# A nanobody against a mixed polar and nonpolar surface

## The site

A surface that mixes exposed backbone with nonpolar side chains makes two demands of a binder. Its hydrocarbon must be covered closely, while any polar group cut off from water needs a new hydrogen-bond partner. This was the problem posed by a loop and adjoining helix of an inosine monophosphate dehydrogenase-related protein from Oceanospirillaceae. All structures and binding effects described here were computed, and none was measured.

Target sequence: MLKVKDIIRRRITALTPEMGLKEAVDKITEAGVLGLPVVDEHGELQGFVSEQDCLTRLLTESYHCDSHITVADIMRKNPLHLSEDLTVFSAAQLMGSGKPKVFPITREGKFVGILTRGHVVQALAESLEACKAF

Starting nanobody sequence: EVQLLESGGGLVQPGGSLRLSCAASGRTSDLNLMAWFRQAPGKERELVSEILRSGFTVYADSVKGRFTISRDNSKNTLYLQMNSLKPEDTAVYYCNALRMAGGSTTYYWGQGTLVTVSS

The two are predicted to dock like this:
């Protein structure tokens, strides 16, 4: 039984709530993903910041020149996330149209990695090929 | 919030059957997935079976063909029919639910019900 924990990207730098908006933008861009989770000092998932969230706030704050914006000010609290113990098939069903393309993955509230639709599609495609081997 | 209460555990002989129930109460309208997990003494908690609101099911290999998960969305109750029980099925069985509403995910756990399979 293939589980989410078997296919997630674990090497990713999370944002912190106190991080400034510019630094968050840099980290999202450097990671090559459409958003990053926000994790506290205890490793617990606190929120999520997408590129769209950053863009929306930058357009507003460029007009007002406010330099005190933090990740905590813009993050989506209690974000959509999935447990590492879900099956990949159930995760695929829950990630349907209209959902974020990047999901934080947790183990007992602790952030452990991210899951993308690309990870799921590739894993399901590999499972299909293995089934055909006999 | 959502509260989950398991029932139906007990002592049964090998080859016997039990039916577990999990009653969900509270804010139950968006329980997208429900599941049974189990934990034997000295072992990690493991997935037994999952069921989506649509009725789609997934089973661990160790229980396929013996266990049947179902849910009654009108009663907000999850079931596990366990047939052909083996000593290896002895564990505390936990109800689990995922609520996915708006932009948030919340997981809920029951307190567990003990199943013992022994002669």
């Amino acid at each position: 039984m293939l589980k989410v924990k078997d296919i997630i990207r674990r090497r990713i730098t999370a944002l912190t709530p106190e991080m400034g908006l510019k630094e968050a933008v840099d980290k999202i861009t450097e990671a090559g993903v459409l958003g990053l989770p926000v994790v506290d000092e205890h490793g617990e998932l606190q929120g999520f910041v997408s590129e769209q969230d950053c863009l929306t706030r930058l357009l507003t704050e460029s007009y007002h020149c406010d330099s005190h914006i933090t990740v905590a000010d813009i993050m989506r609290k209690n974000p959509l996330h999935l447990s590492e113990d879900l099956t990949v098939f159930s995760a695929a069903q829950l990630m349907g149209s209209g959902k974020p393309k990047v999901f934080p993955i947790t183990r007992e509230g602790k952030f452990v990695g991210i899951l993308t639709r690309g990870h799921v599609v590739q894993a399901l495609a590999e499972s299909l090929e293995a089934c055909k081997a006999f | 919030e959502v509260q989950l209460l398991e029932s139906g555990g007990g002592l049964v002989q090998p080859g016997g059957s039990l039916r577990l129930s999990c009653a969900a109460s509270g804010r139950t309208s968006d329980l997208n997935l429900m599941a049974w997990f189990r934990q034997a003494p000295g072992k990690e908690r493991e997935l037994v079976s999952e069921i989506l609101r649509s009725g789609f099911t997934v089973y661990a290999d160790s229980v396929k063909g013996r266990f049947t998960i179902s849910r009654d969305n009108s009663k907000n109750t999850l079931y596990l029919q366990m047939n052909s029980l083996k000593p290896e099925d002895t564990a505390v069985y936990y109800c689990n639910a995922l609520r996915m509403a708006g932009g948030s995910t919340t997981y809920y756990w029951g307190q567990g019900t003990l199943v013992t399979v022994s002669s």

Residues are numbered sequentially along each chain, without an antibody numbering scheme.

In the starting model, the binder's CDR3 followed the target's loop, with G103, S104, T105 and Y107 hydrogen-bonding to its backbone and M100 lying against target L80, L94 and K99. In CDR2, E50 hydrogen-bonded to target T87 and S90, while L52, F56 and V58 covered the helix and its surroundings. Binder L33, F37 and L47 met target L86, D85 and K3, respectively.

Each design was made from the current lead, initially the starting nanobody, and its edits were carried forward only if it became the new lead.

## CDR3 and its CDR2 neighbours

The first design combined E50→S, G103→Y and S104→H, and its engagement with the target was predicted to be severely impaired. No reliable bound arrangement emerged. In the current lead, E50 had bonded to target T87 and S90, G103 to the backbone of target L80, and S104 to that of target N78. Serine may have been too short to replace glutamate, or the rings too bulky for the loop, but these effects could not be separated.

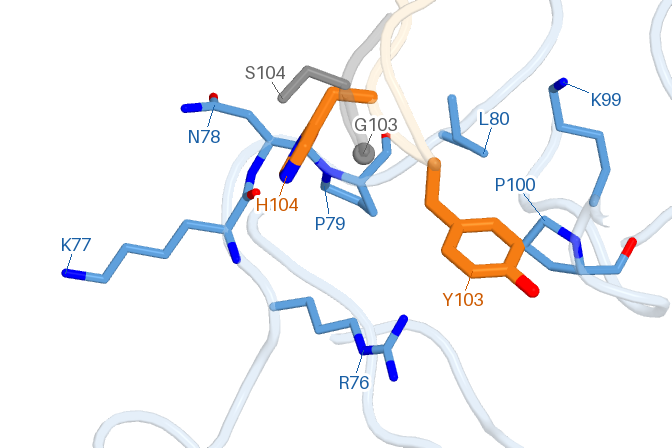
G103→Y and S104→H are laid onto the earlier pose near target N78, P79 and L80, with old side chains gray, new ones orange and target residues blue. Here and below, any dashes link polar atoms that lie close in one sampled model; a bond that most other predictions lack is treated as absent in the text.

For predicted binding, Y107→F was beneficial, and this design became the current lead. The tyrosine had touched target S83 and hydrogen-bonded to its backbone. Phenylalanine gave up that bond but rested against both S83 and L82 of the target. A hydroxyl must shed water to bond at an interface, so the wider nonpolar contact was plausibly worth more.

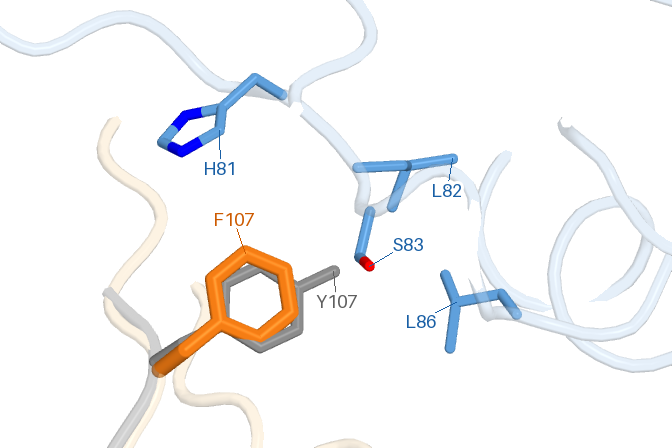
Y107→F is shown beside target H81, L82, S83 and L86.

Relative to the current lead, F56→M, Y59→M and S104→T together seemed to favor complex formation in the model, and all three were carried forward. Position 56 still met target F89 and Q93, and position 59 still only grazed target M1. Threonine stayed against target N78 without serine's hydrogen bond, while binder M100 gained contact with target F103. A better-seated CDR3 might explain the gain, though no single edit could be credited.

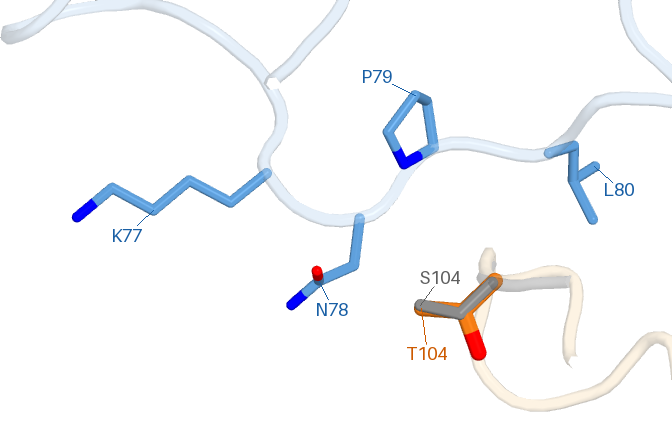
S104→T is shown with target K77, N78, P79 and L80.

Once M100→F was made, the binder was expected to grip the target far more loosely. Methionine had reached among target L80, L94, K99 and F103. Phenylalanine kept the first three and added L82, but lost F103. This nonpolar hollow apparently suited a slender, flexible chain better than a rigid ring.

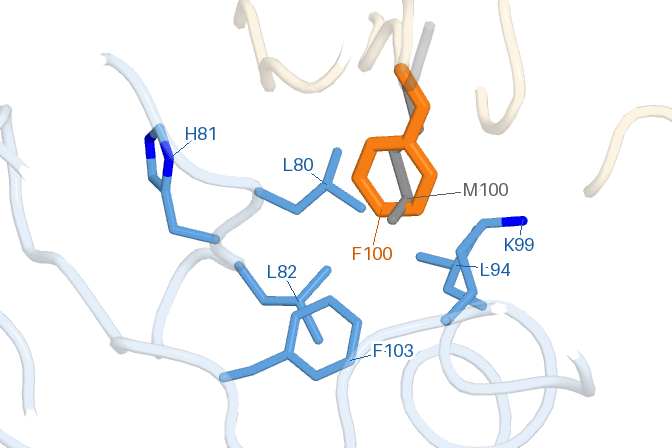
M100→F is shown among target L80, L82, L94, K99 and F103.

## Along the helix

Between the current lead and the V58→Q variant, neither was the better predicted binder, so valine stayed. Glutamine lay against target T87 and F89 just as valine had, and binder E50 picked up contact with target L86. The position probably left enough room and access to water for an amide.

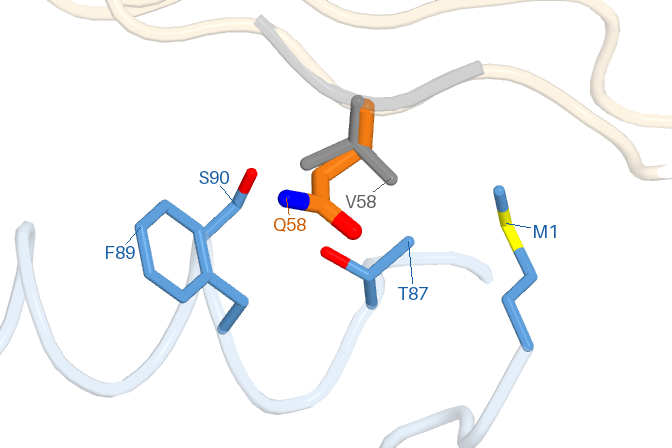
V58→Q is shown near target M1, T87, F89 and S90.

For the N32→D variant, computed affinity stayed level, and the edit was not kept. Both side chains only brushed target L94, so the added charge likely remained in water. Elsewhere, binder L52 met target S90 and binder D61 bonded to the backbone of target M1, without evident benefit.

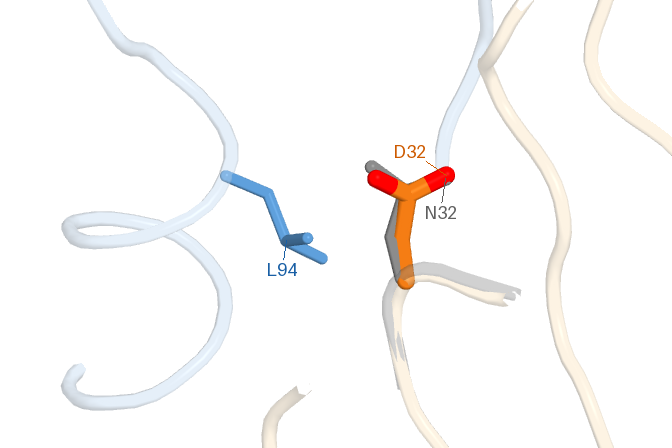
N32→D is shown with target L94.

## The polar contacts and the loop backbone

When the binder took on E50→N, L98→I and T105→S, its predicted engagement was greatly weakened, and the model could not place it with confidence. In the current lead, L98 had skimmed target L82, L86 and L94, while T105 lay against target L80 and H81 and bonded to the H81 backbone. Asparagine is shorter than glutamate and uncharged, so it may have failed to replace the bonds to target T87 and S90. The other edits could also have contributed.

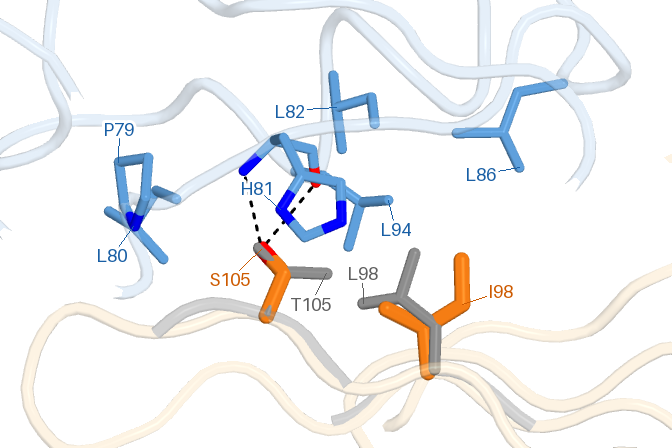
T105→S and L98→I are shown near target L80, H81, L82, L86 and L94.

The combination of M56→F, G103→D and T104→S was very harmful to modelled binding. Each edited position kept its partners, including the backbone bond from position 103 to target L80. Binder R45 even gained a salt bridge with target E108, while E50 and L98 settled against target L86 and L94, but M100 lost target F103. Since the other two edits restored starting residues, suspicion fell on the aspartate, without proof.

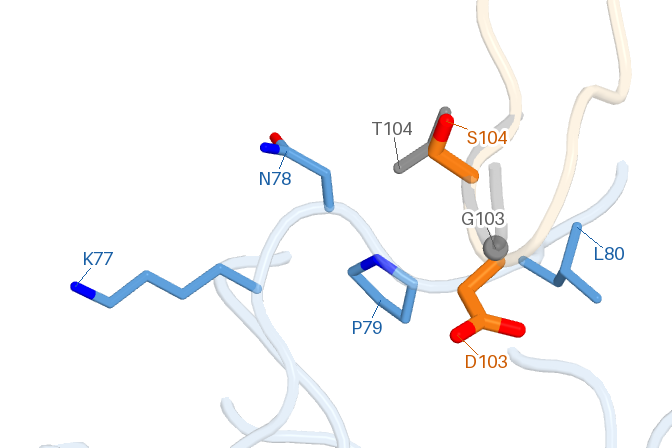
G103→D and T104→S are shown beside target K77, N78, P79 and L80.

Compared with the current lead, M100→F, T104→S and F107→Y appeared to disfavor the predicted complex. Serine and tyrosine recovered their hydrogen bonds to the backbone of target N78 and S83, though position 107 let go of target L82. The ring at 100 again exchanged target F103 for L82. The setback was plain but smaller than with M100→F alone, so the restored bonds may have partly compensated.

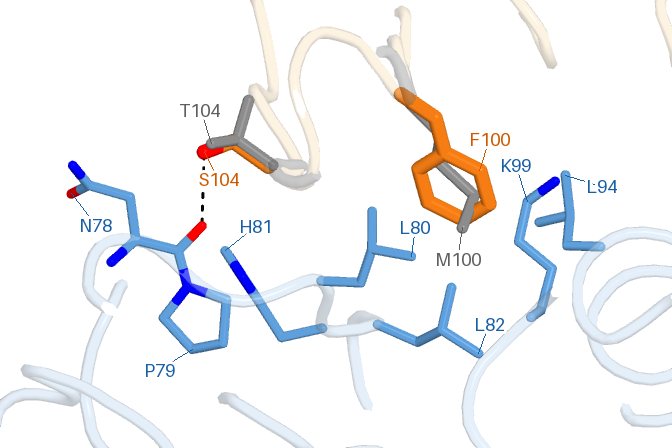
M100→F and T104→S are shown with target N78, L80, L82, L94 and K99.

With E50→D, T104→R and T105→S in place, the binder was expected to hold the target much more weakly. Aspartate still bonded to target S90 but lost all contact with target T87, suggesting that charge could not substitute for reach. Positions 104 and 105 kept their partners, yet binder M100 slipped from target K99 and F103. The arginine, near target K77, may have added repulsion.

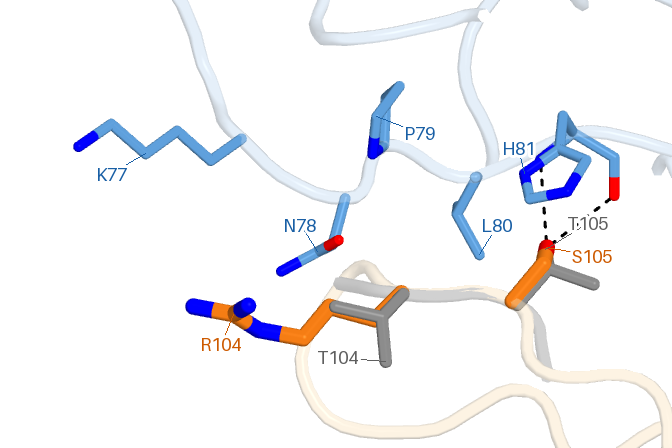
T105→S and T104→R are shown along target K77, N78, L80 and H81.

## The nonpolar patches

Of the current lead and a design with L52→W, T105→R and F107→L, the better predicted binder was the lead, by a wide margin. The variant had no dependable pose. Binder L52 had rested on target Q93 and L94, T105 on L80 and H81, and F107 on L82 and S83. Tryptophan and arginine may have crowded their sites, while leucine offered less surface than the ring it replaced.

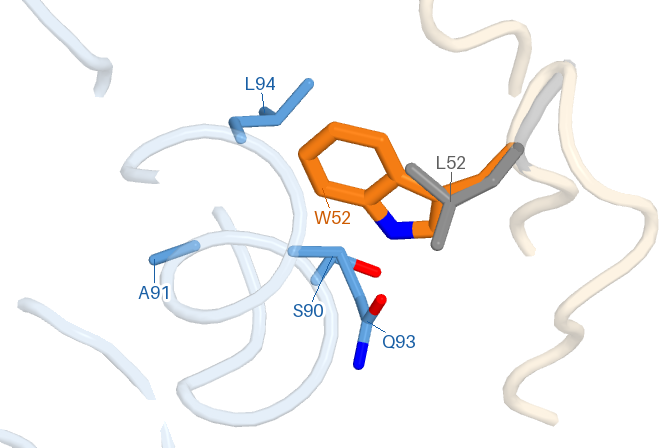
L52→W is laid onto the earlier pose beside target S90, A91, Q93 and L94.

Predicted affinity held steady for the M56→A variant, and methionine was retained. Alanine still touched target F89 but no longer reached target Q93. That outer contact therefore seemed to contribute little.

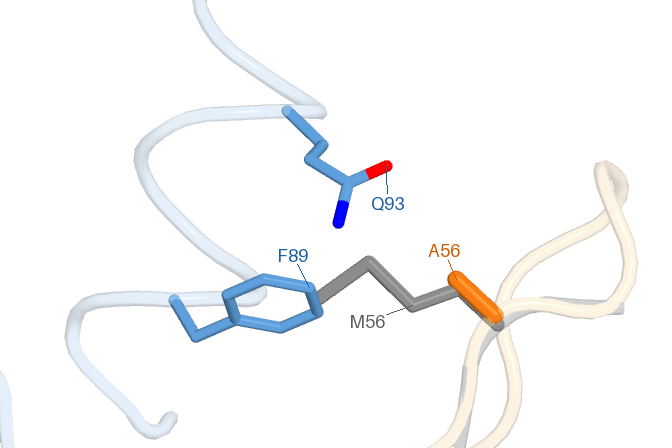
M56→A is shown with target F89 and Q93.

On taking up L98→R, T104→K and F107→W, the binder was predicted to engage the target far less well. No trustworthy complex was found, so new contacts could not be read. Arginine put a charge where leucine had bordered target L82, L86 and L94, a plausibly costly setting. Lysine added another charge where threonine had met target N78, and tryptophan enlarged the ring beside target L82 and S83.

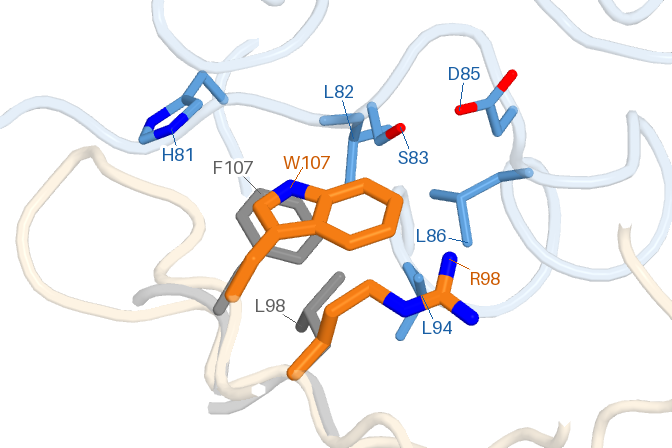
F107→W and L98→R are laid onto the earlier pose near target L82, S83, L86 and L94.

For computed binding, L33→I, T105→L and F107→W were strongly detrimental, again leaving the pose uncertain. Isoleucine moved the branch point of a side chain that had touched target L86, and leucine put a larger, wholly nonpolar group beside target L80 and H81. The tryptophan was shared with the previous design, but was never tested alone.

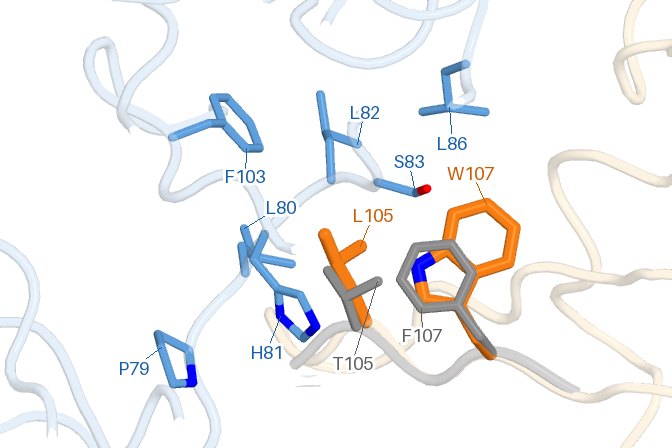
T105→L and F107→W are laid onto the earlier pose near target L80, H81, L82 and S83.

## The CDR3 turn and CDR1

Relative to the current lead, T104→S seemed to leave predicted complex formation unaffected, and threonine stayed. Serine kept the contact with target N78 and regained the hydrogen bond to its backbone. That bond probably did little more than replace one with water. The result also suggested that S104→T had not, by itself, driven the earlier gain.

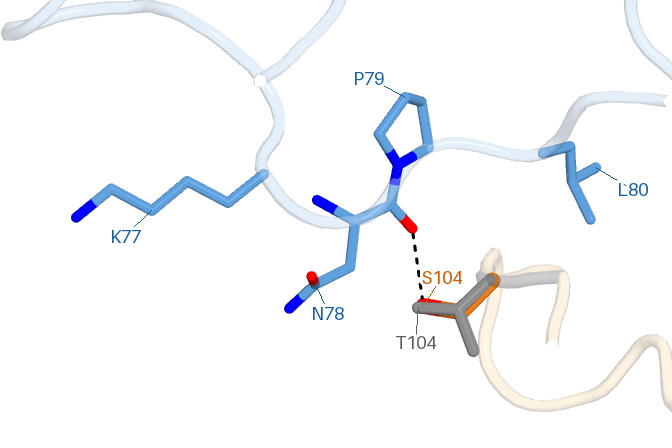
T104→S is shown beside target K77, N78, P79 and L80.

After M56→S, L98→F and G103→E were made, the modelled grip was far looser. Serine scarcely reached target F89 and Q93, whereas phenylalanine made firmer contact than leucine with target L82 and L94. Glutamate kept the backbone bond to target L80 and formed a salt bridge with target R76. Binder M100, however, lost target F103, hinting that the additions had come at the expense of CDR3's fit.

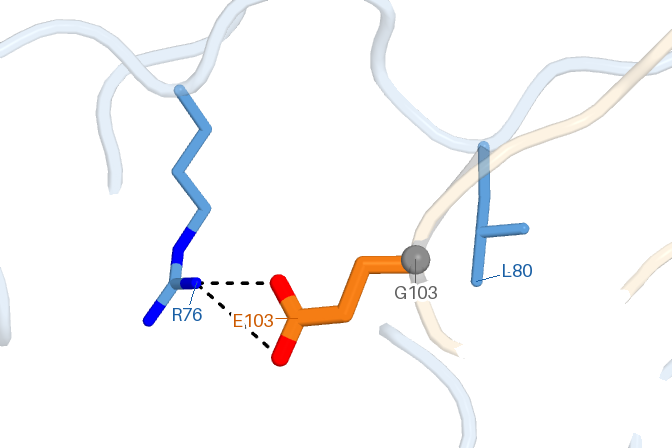
G103→E is shown with target R76 and L80.

Of the current lead and the T28→I variant, the better predicted binder was the variant, which became the lead. Neither residue at this CDR1 position touched the target consistently. Elsewhere, binder L52 gained contact with target S90, and binder L98 with target L94. An indirect effect on loop shape was possible, but both contacts had also appeared in designs that brought no gain, so they did not explain the result.

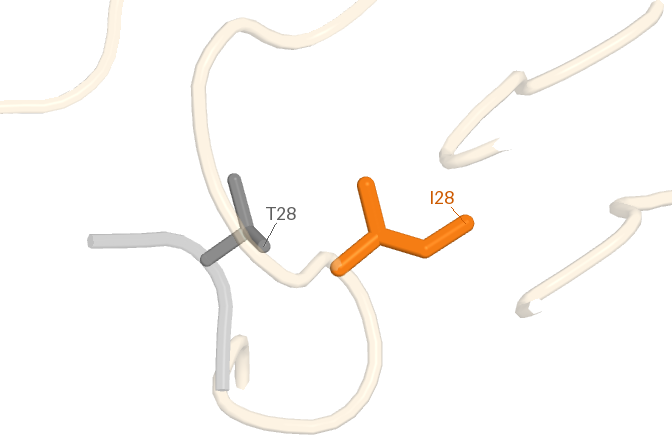
T28→I is shown with the old binder laid onto the new pose and no target residue close enough to draw.

## The assembled interface

The best design overall carried T28→I, F56→M, Y59→M, S104→T and Y107→F. It was predicted to bind far better than the starting nanobody, with a confidently modelled interface.

Final sequence: EVQLLESGGGLVQPGGSLRLSCAASGRISDLNLMAWFRQAPGKERELVSEILRSGMTVMADSVKGRFTISRDNSKNTLYLQMNSLKPEDTAVYYCNALRMAGGTTTFYWGQGTLVTVSS

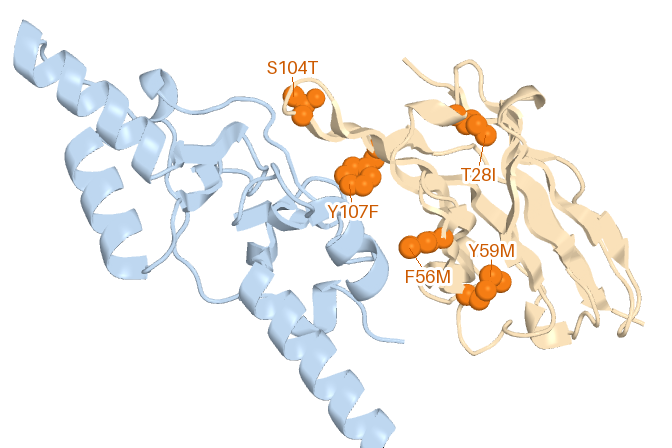
The whole final complex is shown with the target pale blue, the binder pale orange and the side chains that differ from the start as orange spheres.

The predictions favored a flexible nonpolar chain at binder position 100, methionine reaching among target L80, L94, K99 and F103, and a plain phenyl ring at 107 against target L82 and S83. They also favored isoleucine at 28, for reasons that remained unclear.

The polar contacts appeared best served by glutamate at 50, long enough to bond with target T87 and S90, and by G103 and T105 bonding to the backbone of target L80 and H81. Leucines at 33, 52 and 98 covered target L86 and the helix around L94. Every design altering these positions fared much worse in the models, although always with several edits at once.

Binder positions 32, 56 and 58 tolerated the single edits tried, and either serine or threonine served at 104. The predictions argued against a phenyl ring at 100 and, less directly, against shortening E50 or adding bulk or charge along CDR3. An extra hydrogen bond or salt bridge was no assurance of better predicted binding, and every modelled variant that parted binder M100 from target F103 fell behind.